Client: The target is a DUF3387 domain-containing protein: MLNDLLLPMFDDEYYPDVLVAEVRESIKKFAKKVAKSNLSENDIYHFAQETITEINKMKPQFEDLDSSLDDTAADYIAEAMMMVVQDQGYMDIEMEELVATREW

The starting binder is a nanobody, numbered sequentially along its chain: QVQLQESGGGLVQAGGSLRLSCAASGFRGPVFGSGWYRQAPGKEREFVAWIYTVGYINYADSVKGRFTISRDNAKNTVYLQMNSLKPEDTAVYYCARFSFSSGLLGQYWGQGTQVTVSS

Structure prediction before any mutation:
């Protein structure tokens, strides 16, 4: 699963592969944190906030390459993060809260 | 205009099967992640099944092994095959699709289809 994250975003020529790879690495770090035992929902949302903060910093880089972190990127990224948490058995996580701190 | 339309509900005896369909129209782009929720009278709406854009699938524990979600991207349609139905499965079943629009998460719902499982 981790090496397959964001495949639809990589396949979309609108998004530079090098930047999508950086987003994937941020989500992989999130996945490692979520794989720990005994996490609360608040722990999950805190780790998600850290991940989204890393991705927020990439917004100008996307724009510099004639791309953007748009609604379609939000769809890809939110789905990837939700898949990560559900793969670990966290089934009550709200998708909007997972990405609530995005600036895109 | 975006629309989700459920069909396939009905009355069935316990142990029986039903197949629900959800046809999507008016959405920009291909079918993204979608799935099913249900709501029994006097209860909160609960998650049933979800299929993500990449084909990853999740089920609620209460339906695992009995329900199967699938999709036909050419028809822009998602299905829920419900086997070994129990009276506890009685509910209105809603098709759902979540996607972002104008920076906000849009939660799109069908009108619902009634499933009634008699003992």
């Amino acid at each position: 699963m981790l090496n397959d994250l964001l495949l639809p975003m990589f396949d979309d020529e609108y998004y530079p592969d090098v930047l999508v790879a950086e987003v994937r690495e941020s989500i992989k770090k999130f996945a490692k944190k979520v794989a720990k035992s005994n996490l609360s929902e608040n722990d999950i949302y805190h780790f998600a906030q850290e991940t989204i903060t890393e991705i927020n910093k990439m917004k100008p880089q996307f724009e510099d390459l004639d791309s953007s972190l748009d609604d379609t990127a939000a769809d890809y990224i939110a789905e990837a993060m939700m898949m990560v948490v559900q793969d670990q058995g966290y089934m009550d996580i709200e998708m909007e809260e997972l990405v609530a701190t995005r600036e895109w | 205009q975006v629309q989700l339309q459920e069909s396939g509900g009905g009355l069935v005896q316990a142990g029986g099967s039903l197949r629900l369909s959800c046809a999507a129209s008016g959405f920009r782009g291909p079918v993204f992640g979608s799935g099913w929720y249900r709501q029994a009278p006097g209860k909160e709406r609960e998650f049933v099944a979800w299929i993500y854009t990449v084909g990853y699938i999740n089920y609620a524990d209460s339906v695992k092994g009995r329900f199967t979600i699938s999709r036909d991207n050419a028809k822009n349609t998602v299905y829920l095959q419900m086997n070994s139905l129990k009276p506890e499965d009685t509910a209105v079943y809603y098709c759902a699709r979540f996607s972002f629009s104008s920076g906000l998460l849009g939660q799109y719902w069908g009108q619902g289809t009634q499933v009634t499982v008699s003992s």

Consultant: Every structure and change in binding discussed here is a prediction, not a measurement.

Client: Is the binder mutation F32R harmful or helpful to the complex?

Consultant: Harmful, by prediction. Phe32 in CDR1 only grazes the target's Asp75, Tyr76 and Glu79, whereas arginine forms a salt bridge with Asp75. Some packing appears elsewhere, but the binder's Ser102 and Gly103 lose their backbone hydrogen bonds to target Asp71, which may outweigh the gains. The starting design remains the reference, the best design so far.

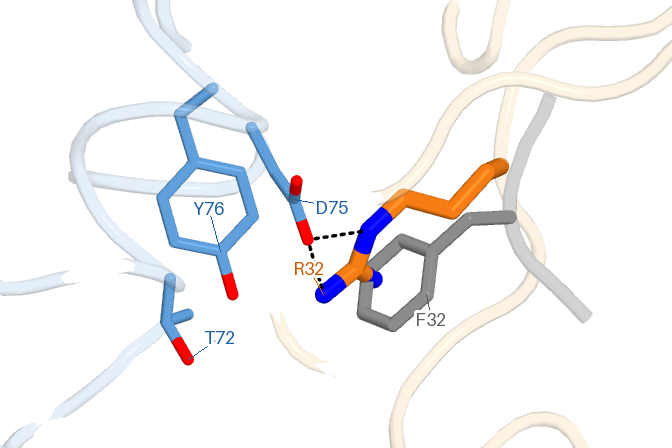
F32R beside target Thr72, Asp75 and Tyr76, with the old side chain gray, the new one orange and target residues blue. The close-ups each come from a single predicted structure, whose polar contacts are dashed; a bond that most other predictions lack is treated as absent in the text.

Client: Consider G103E. Does it raise, lower or preserve binding?

Consultant: It lowers predicted binding sharply. The backbone of Gly103 in CDR3 hydrogen-bonds to the target's Asp71 and Arg102, while glutamate finds no lasting contact. The loop may need glycine's conformational freedom, and a negative charge probably sits poorly near Asp71.

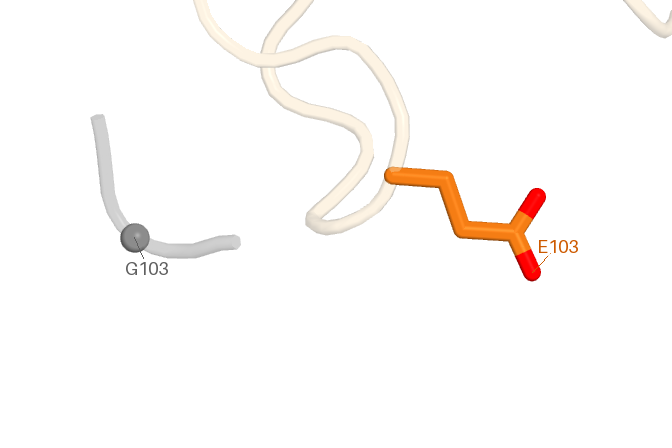
G103E, with the old binder laid onto the new pose and no target residue near enough to draw.

Client: Is the S102P variant a stronger binder than the reference, or a weaker one?

Consultant: A much weaker one, as modelled. Ser102 in CDR3 makes a backbone hydrogen bond to target Asp71, and with proline the binder cannot be placed reliably. Proline lacks an amide hydrogen and restricts the backbone, and either could upset this loop.

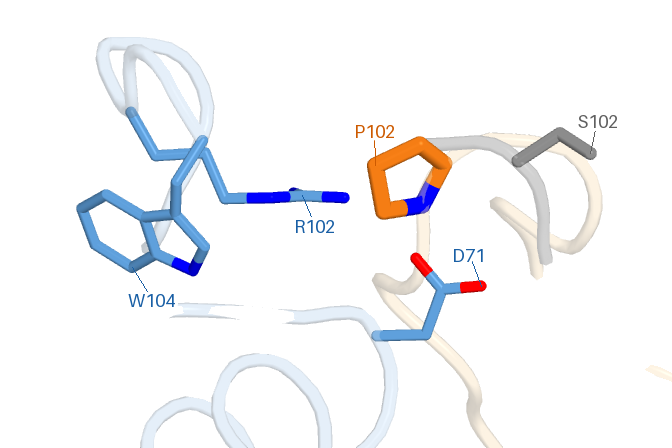
S102P with target Asp71, Arg102 and Trp104.

Client: Does F100N help or harm the complex?

Consultant: It is predicted to harm it severely. Phe100 in CDR3 lies against the target's Asp71, Ala74, Asp75, Ala78, Val99 and Arg102. The asparagine variant has no dependable pose, plausibly because a small polar amide cannot cover the alanines and valine as a ring does.

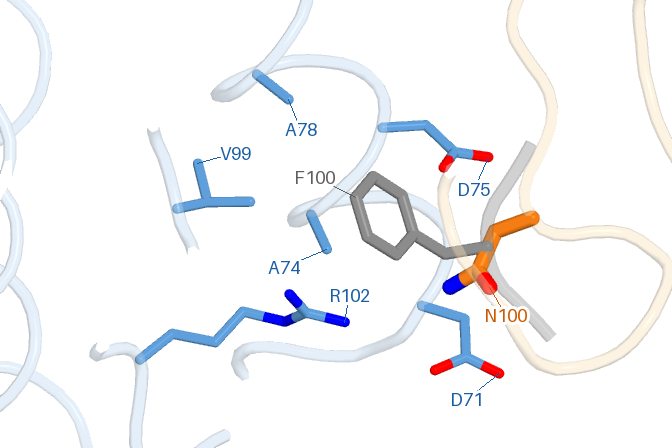
F100N among target Asp71, Ala74, Asp75, Ala78, Val99 and Arg102.

Client: Does G33R raise, lower or preserve binding?

Consultant: It greatly lowers computed binding. Gly33 in CDR1 hydrogen-bonds through its backbone to target Glu79. Arginine might seem a natural partner for that acid, but no convincing complex emerges. Such a close backbone approach probably leaves no room for a long side chain.

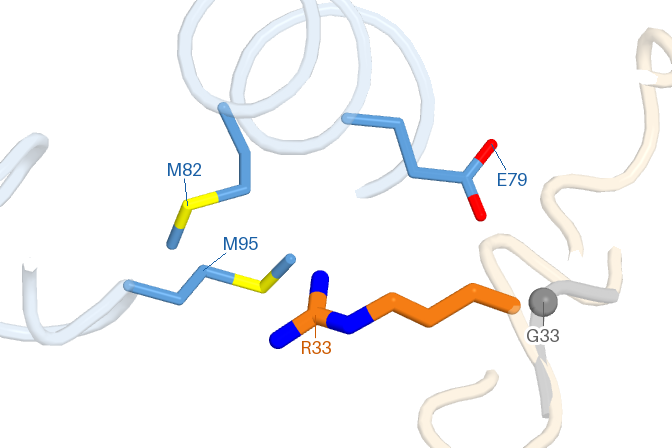
G33R laid onto the earlier design's pose, with target Glu79, Met82 and Met95.

Client: Which better describes F32Y, stronger or weaker than the reference?

Consultant: Weaker, in the prediction. Phenylalanine's light contacts with target Asp75, Tyr76 and Glu79 shrink to a brush with Asp75, which hardly explains the loss. Since arginine also fares worse, this position may prefer a nonpolar side chain.

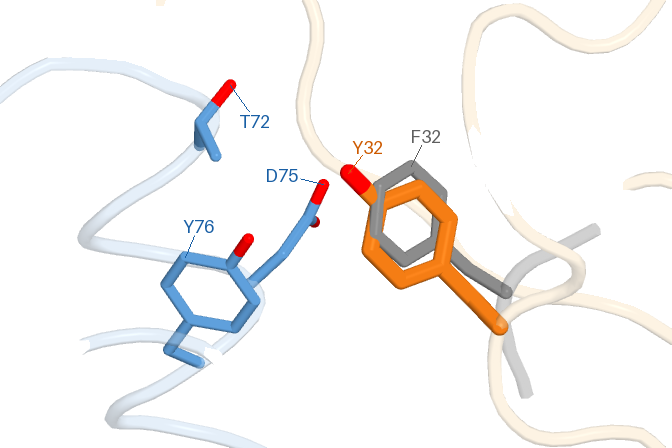
F32Y near target Thr72, Asp75 and Tyr76.

Client: Is F100Q harmful or helpful?

Consultant: Very harmful to predicted binding. Glutamine reaches further than asparagine, yet again the binder has no trustworthy placement. Length alone apparently cannot replace the broad hydrophobic face that Phe100 offers the target's Ala74, Ala78 and Val99.

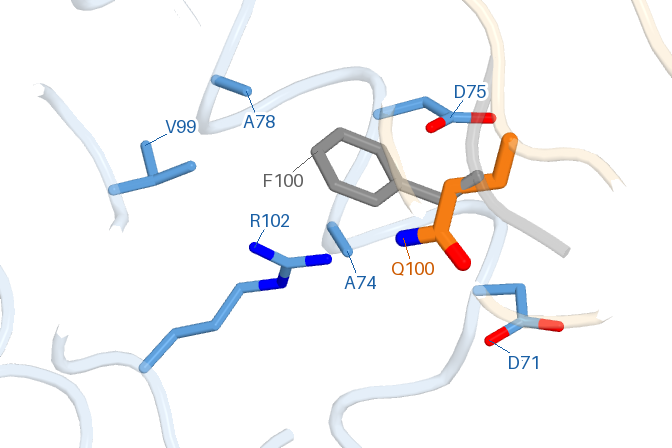
F100Q among target Asp71, Ala74, Asp75, Ala78, Val99 and Arg102.

Client: Consider Y59S. What happens to binding?

Consultant: It is expected to be preserved. Tyr59 in CDR2 only skims target Met91, and serine makes no persistent contact, so the ring seems to contribute little. With nothing gained, the mutation is not kept.

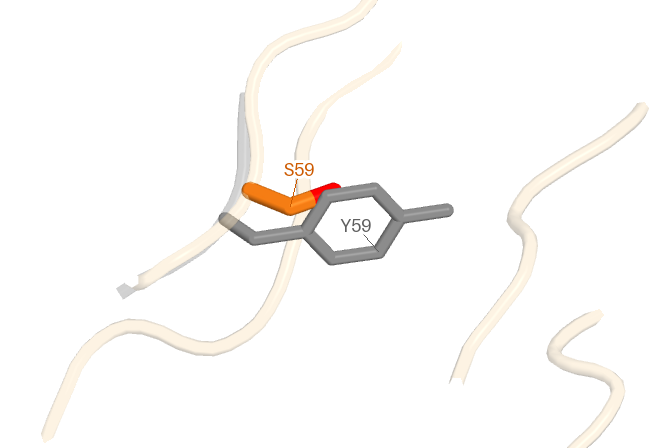
Y59S, with no target residue near enough to draw.

Client: Does V54I make a stronger binder or a weaker one?

Consultant: A stronger one, by prediction. Val54 in CDR2 rests on the target's Pro8 and Met83. Isoleucine keeps both and also reaches Asp4, so its extra carbon probably fills spare room against these helical residues. The binder's Val31 also settles against target Asp75, Tyr76 and Glu79. This variant becomes the reference.

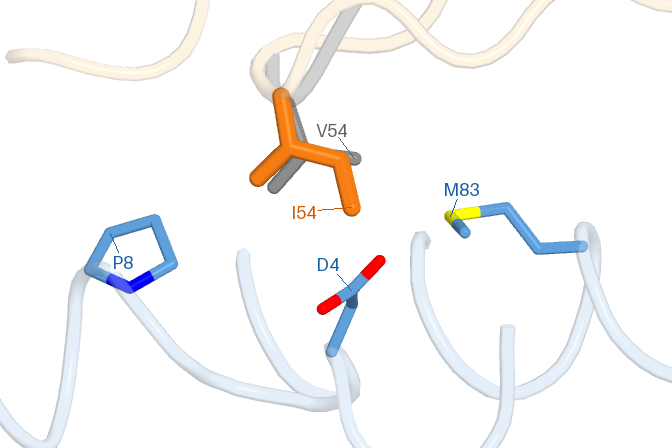
V54I with target Asp4, Pro8 and Met83.

Client: On that background, is S101K helpful or harmful?

Consultant: Neither; it is modelled as roughly neutral. Serine and lysine at this CDR3 position both just brush target Asp71, and the added charge yields no salt bridge. Elsewhere, the binder's Tyr56 trades its hydrogen bond to target Asp87 for bonds to Asp4 and the Met1 backbone. The reference keeps serine.

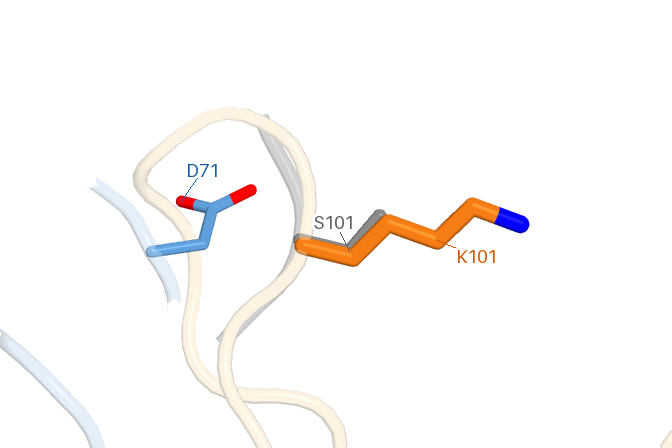
S101K beside target Asp71.

Client: Does P30G raise, lower or preserve binding?

Consultant: It lowers predicted binding a great deal. Pro30 in CDR1 sits against the target's Thr72 and Tyr76, and glycine holds neither. Its neighbour Val31 also loses target Asp75 and Glu79. Proline likely supplies both a packing surface and the stiffness that positions the loop.

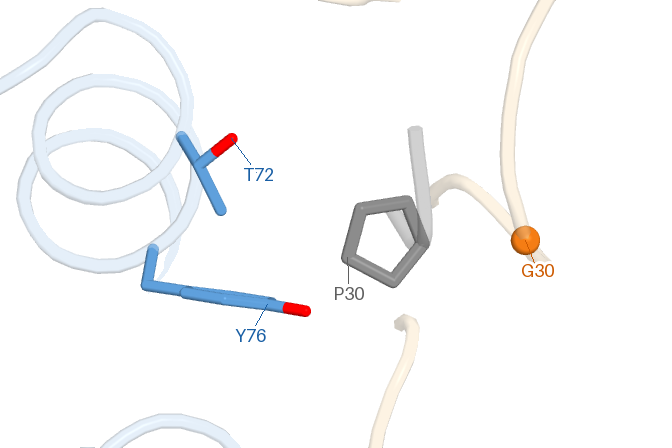
P30G with target Thr72 and Tyr76.

Client: Is Y56L stronger or weaker than the reference?

Consultant: Weaker, as computed. Tyr56 in CDR2 contacts the target's Met1 and Met83 and hydrogen-bonds to Asp87, while leucine retains only Met83. The binder's Val31 also loses its packing, although its Phe32 and Ser99 pick up target Asp75. Tyrosine's reach and polar tip seem to offer more than hydrophobicity alone.

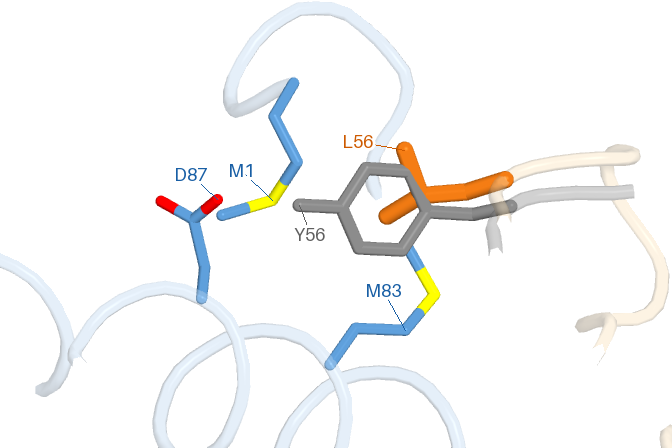
Y56L with target Met1, Met83 and Asp87.

Client: Does V31I harm or help the complex?

Consultant: It harms the modelled complex. Val31 in CDR1 fits against target Asp75, Tyr76 and Glu79, but isoleucine has no stable contact, and the binder's Pro30 comes away too. The extra bulk appears to shift the loop. The binder's Arg28 gains contacts, including a salt bridge to target Asp75, without making up the loss.

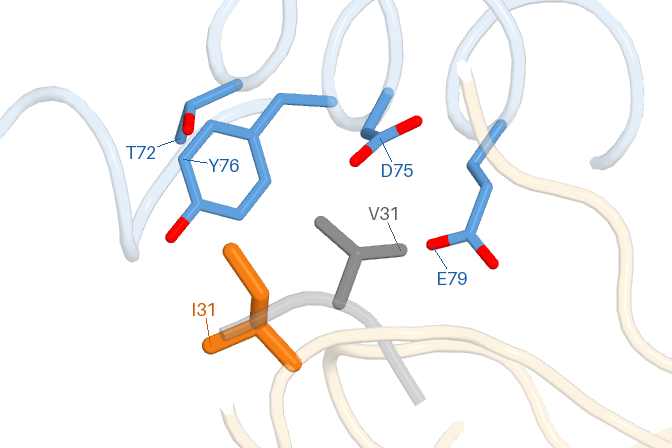
V31I near target Thr72, Asp75, Tyr76 and Glu79.

Client: Consider G29N. Is binding raised, lowered or preserved?

Consultant: Raised, in the prediction. Gly29 in CDR1 has no lasting contact and asparagine only grazes target Thr72, so the local contacts explain little. Further away, the binder's Trp50 gains target Met95, its Tyr56 moves from target Asp87 to Asp4, and its Phe100 loses packing against target Asp75 and Ala78. Replacing a flexible glycine may steady the loop and adjust how the binder sits. The reference now carries V54I and G29N.

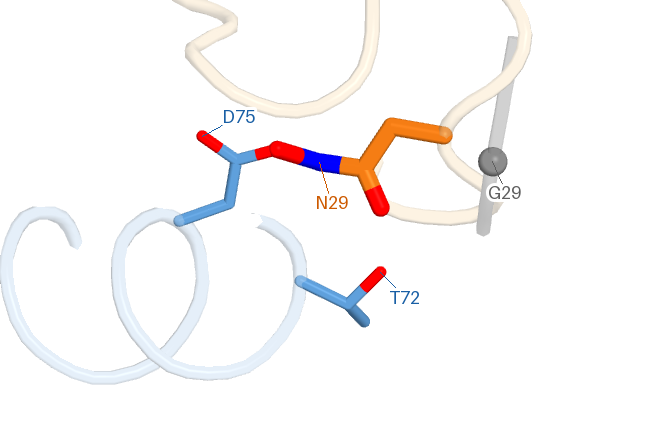
G29N near target Thr72 and Asp75.

Client: Which describes S99N, a stronger binder or a weaker one?

Consultant: A far weaker one, by prediction. Ser99 in CDR3 lightly touches target Asp75, and asparagine loses even that. The binder's Trp50 and Phe98 leave target Met95 and Ala78 respectively, and its Asn58 loses a hydrogen bond to target Gln86. These scattered losses suggest that a small residue here helps seat the wider interface.

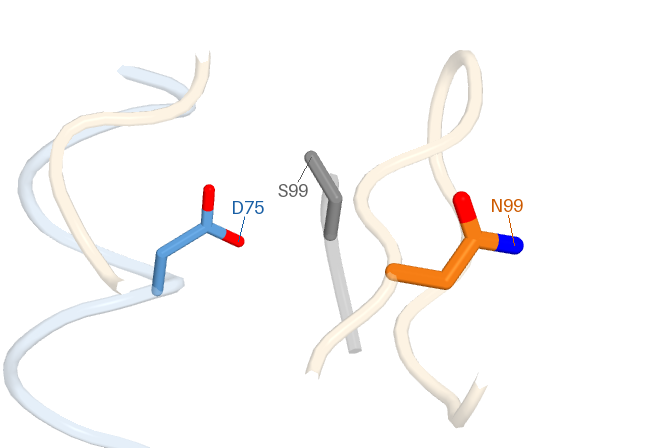
S99N beside target Asp75.

Client: Is Y52G helpful or harmful?

Consultant: It is expected to be very harmful. Tyr52 in CDR2 lies across the target's Glu79, Met82 and Met83 and hydrogen-bonds to Gln86. With glycine, no reliable arrangement emerges, presumably because the ring covering this stretch of helix is gone.

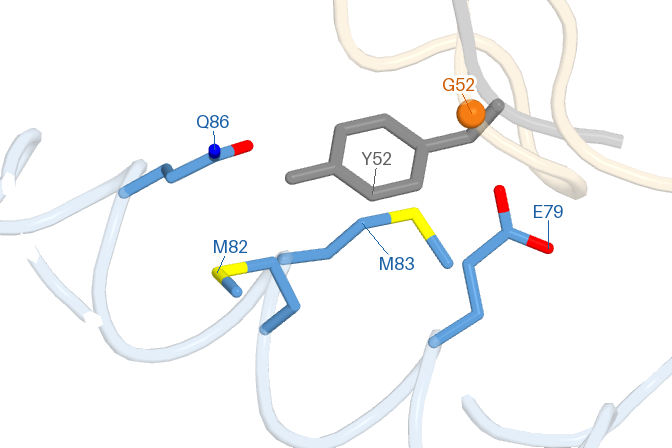
Y52G with target Glu79, Met82, Met83 and Gln86.

Client: And does Y52F raise, lower or preserve binding?

Consultant: It raises predicted binding. Phenylalanine keeps the contacts with target Glu79, Met82 and Met83, and rests against Gln86 instead of hydrogen-bonding to it. Taken with the glycine result, this suggests that the ring is what matters, and that the hydroxyl's bond may not repay the cost of removing it from water. Y52F joins the reference.

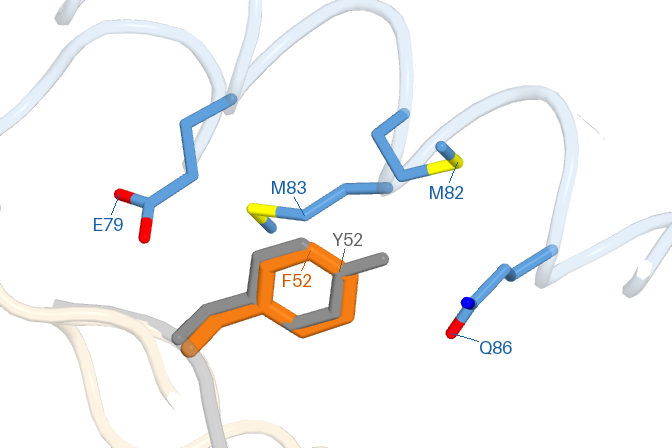
Y52F with target Glu79, Met82, Met83 and Gln86.

Client: Is I54L stronger or weaker than this reference?

Consultant: Neither; it is predicted to bind about equally. Leucine keeps the target's Asp4 and Pro8 and exchanges Met83 for Leu7, apparently an even trade of hydrophobic contacts. Isoleucine stays.

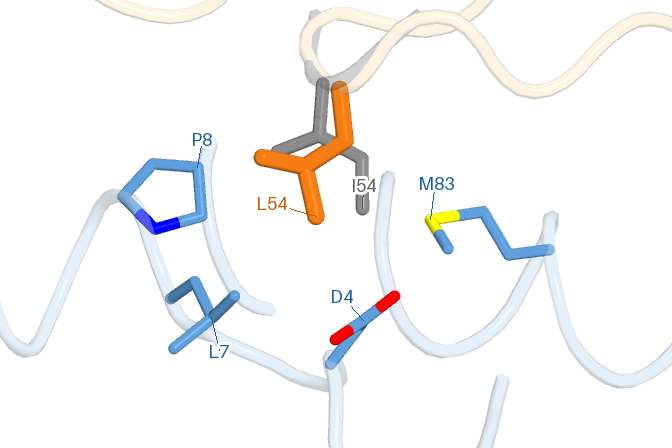
I54L with target Asp4, Leu7, Pro8 and Met83.

Client: Is F100T harmful or helpful to the complex?

Consultant: Very harmful, as modelled. Threonine keeps target Asp71 and Ala74 and the backbone hydrogen bond to Asp75, even adding a side-chain bond there. But it loses phenylalanine's contacts with target Glu96 and Val99, and packing by the binder's Val31, Trp50 and Asn58 also suffers. As with asparagine and glutamine, a polar group seems no substitute for the ring.

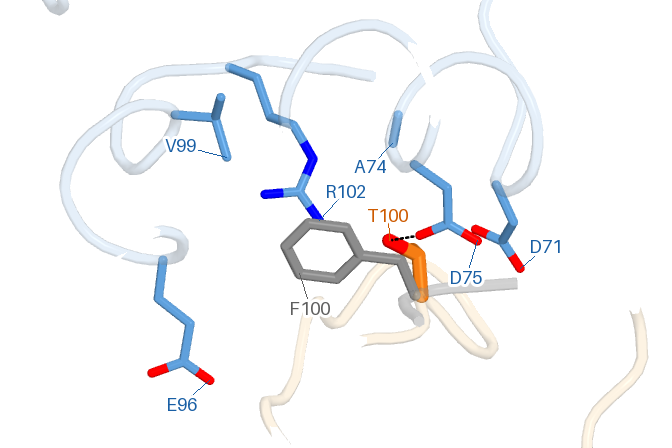
F100T among target Asp71, Ala74, Asp75, Glu96, Val99 and Arg102.

Client: Which design is best overall?

Consultant: The one carrying G29N, Y52F and V54I. It is predicted to bind far better than the start, with a confidently modelled interface. Its sequence is: QVQLQESGGGLVQAGGSLRLSCAASGFRNPVFGSGWYRQAPGKEREFVAWIFTIGYINYADSVKGRFTISRDNAKNTVYLQMNSLKPEDTAVYYCARFSFSSGLLGQYWGQGTQVTVSS

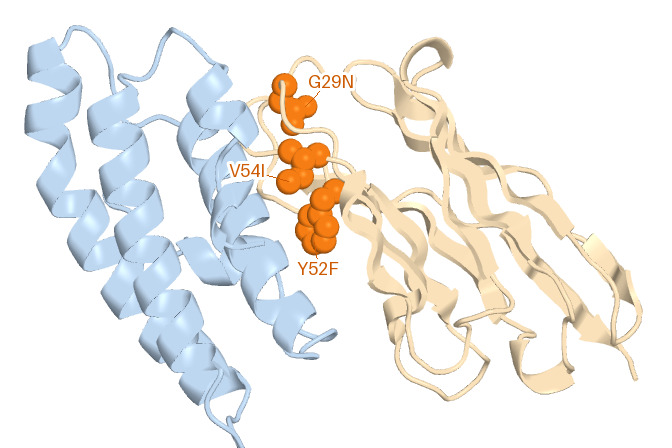
The whole final complex, with the target pale blue, the binder pale orange and side chains that differ from the start as orange spheres.

Client: So what does this target want from a binder?

Consultant: The predictions favor well-fitted nonpolar side chains against its helices. Rings appear central, with the binder's Phe52 over target Met82 and Met83, and its Phe100 against target Ala74 and Val99. Binder position 54 suits isoleucine or leucine near target Pro8, and position 56 prefers tyrosine to leucine. The binder's Phe47, Trp50, Thr53, Asn58 and Phe98 also make contacts, though no variant tests them.

In the binder's CDR1, the predictions favor Asn29, Pro30, Val31 and Phe32, with Gly33 bringing the backbone up to target Glu79. In CDR3 they favor keeping the small Ser99, Ser102 and Gly103, although none is a main contact in the final model. Positions 59 and 101 tolerate the changes tried.

They disfavor replacing either central ring with a small or polar residue, enlarging Val31 or Ser99, and altering backbone freedom at binder positions 30, 33, 102 or 103. Nor do they reward adding positive charge simply because the target's surface is acidic: none of the arginine or lysine mutations improves predicted binding.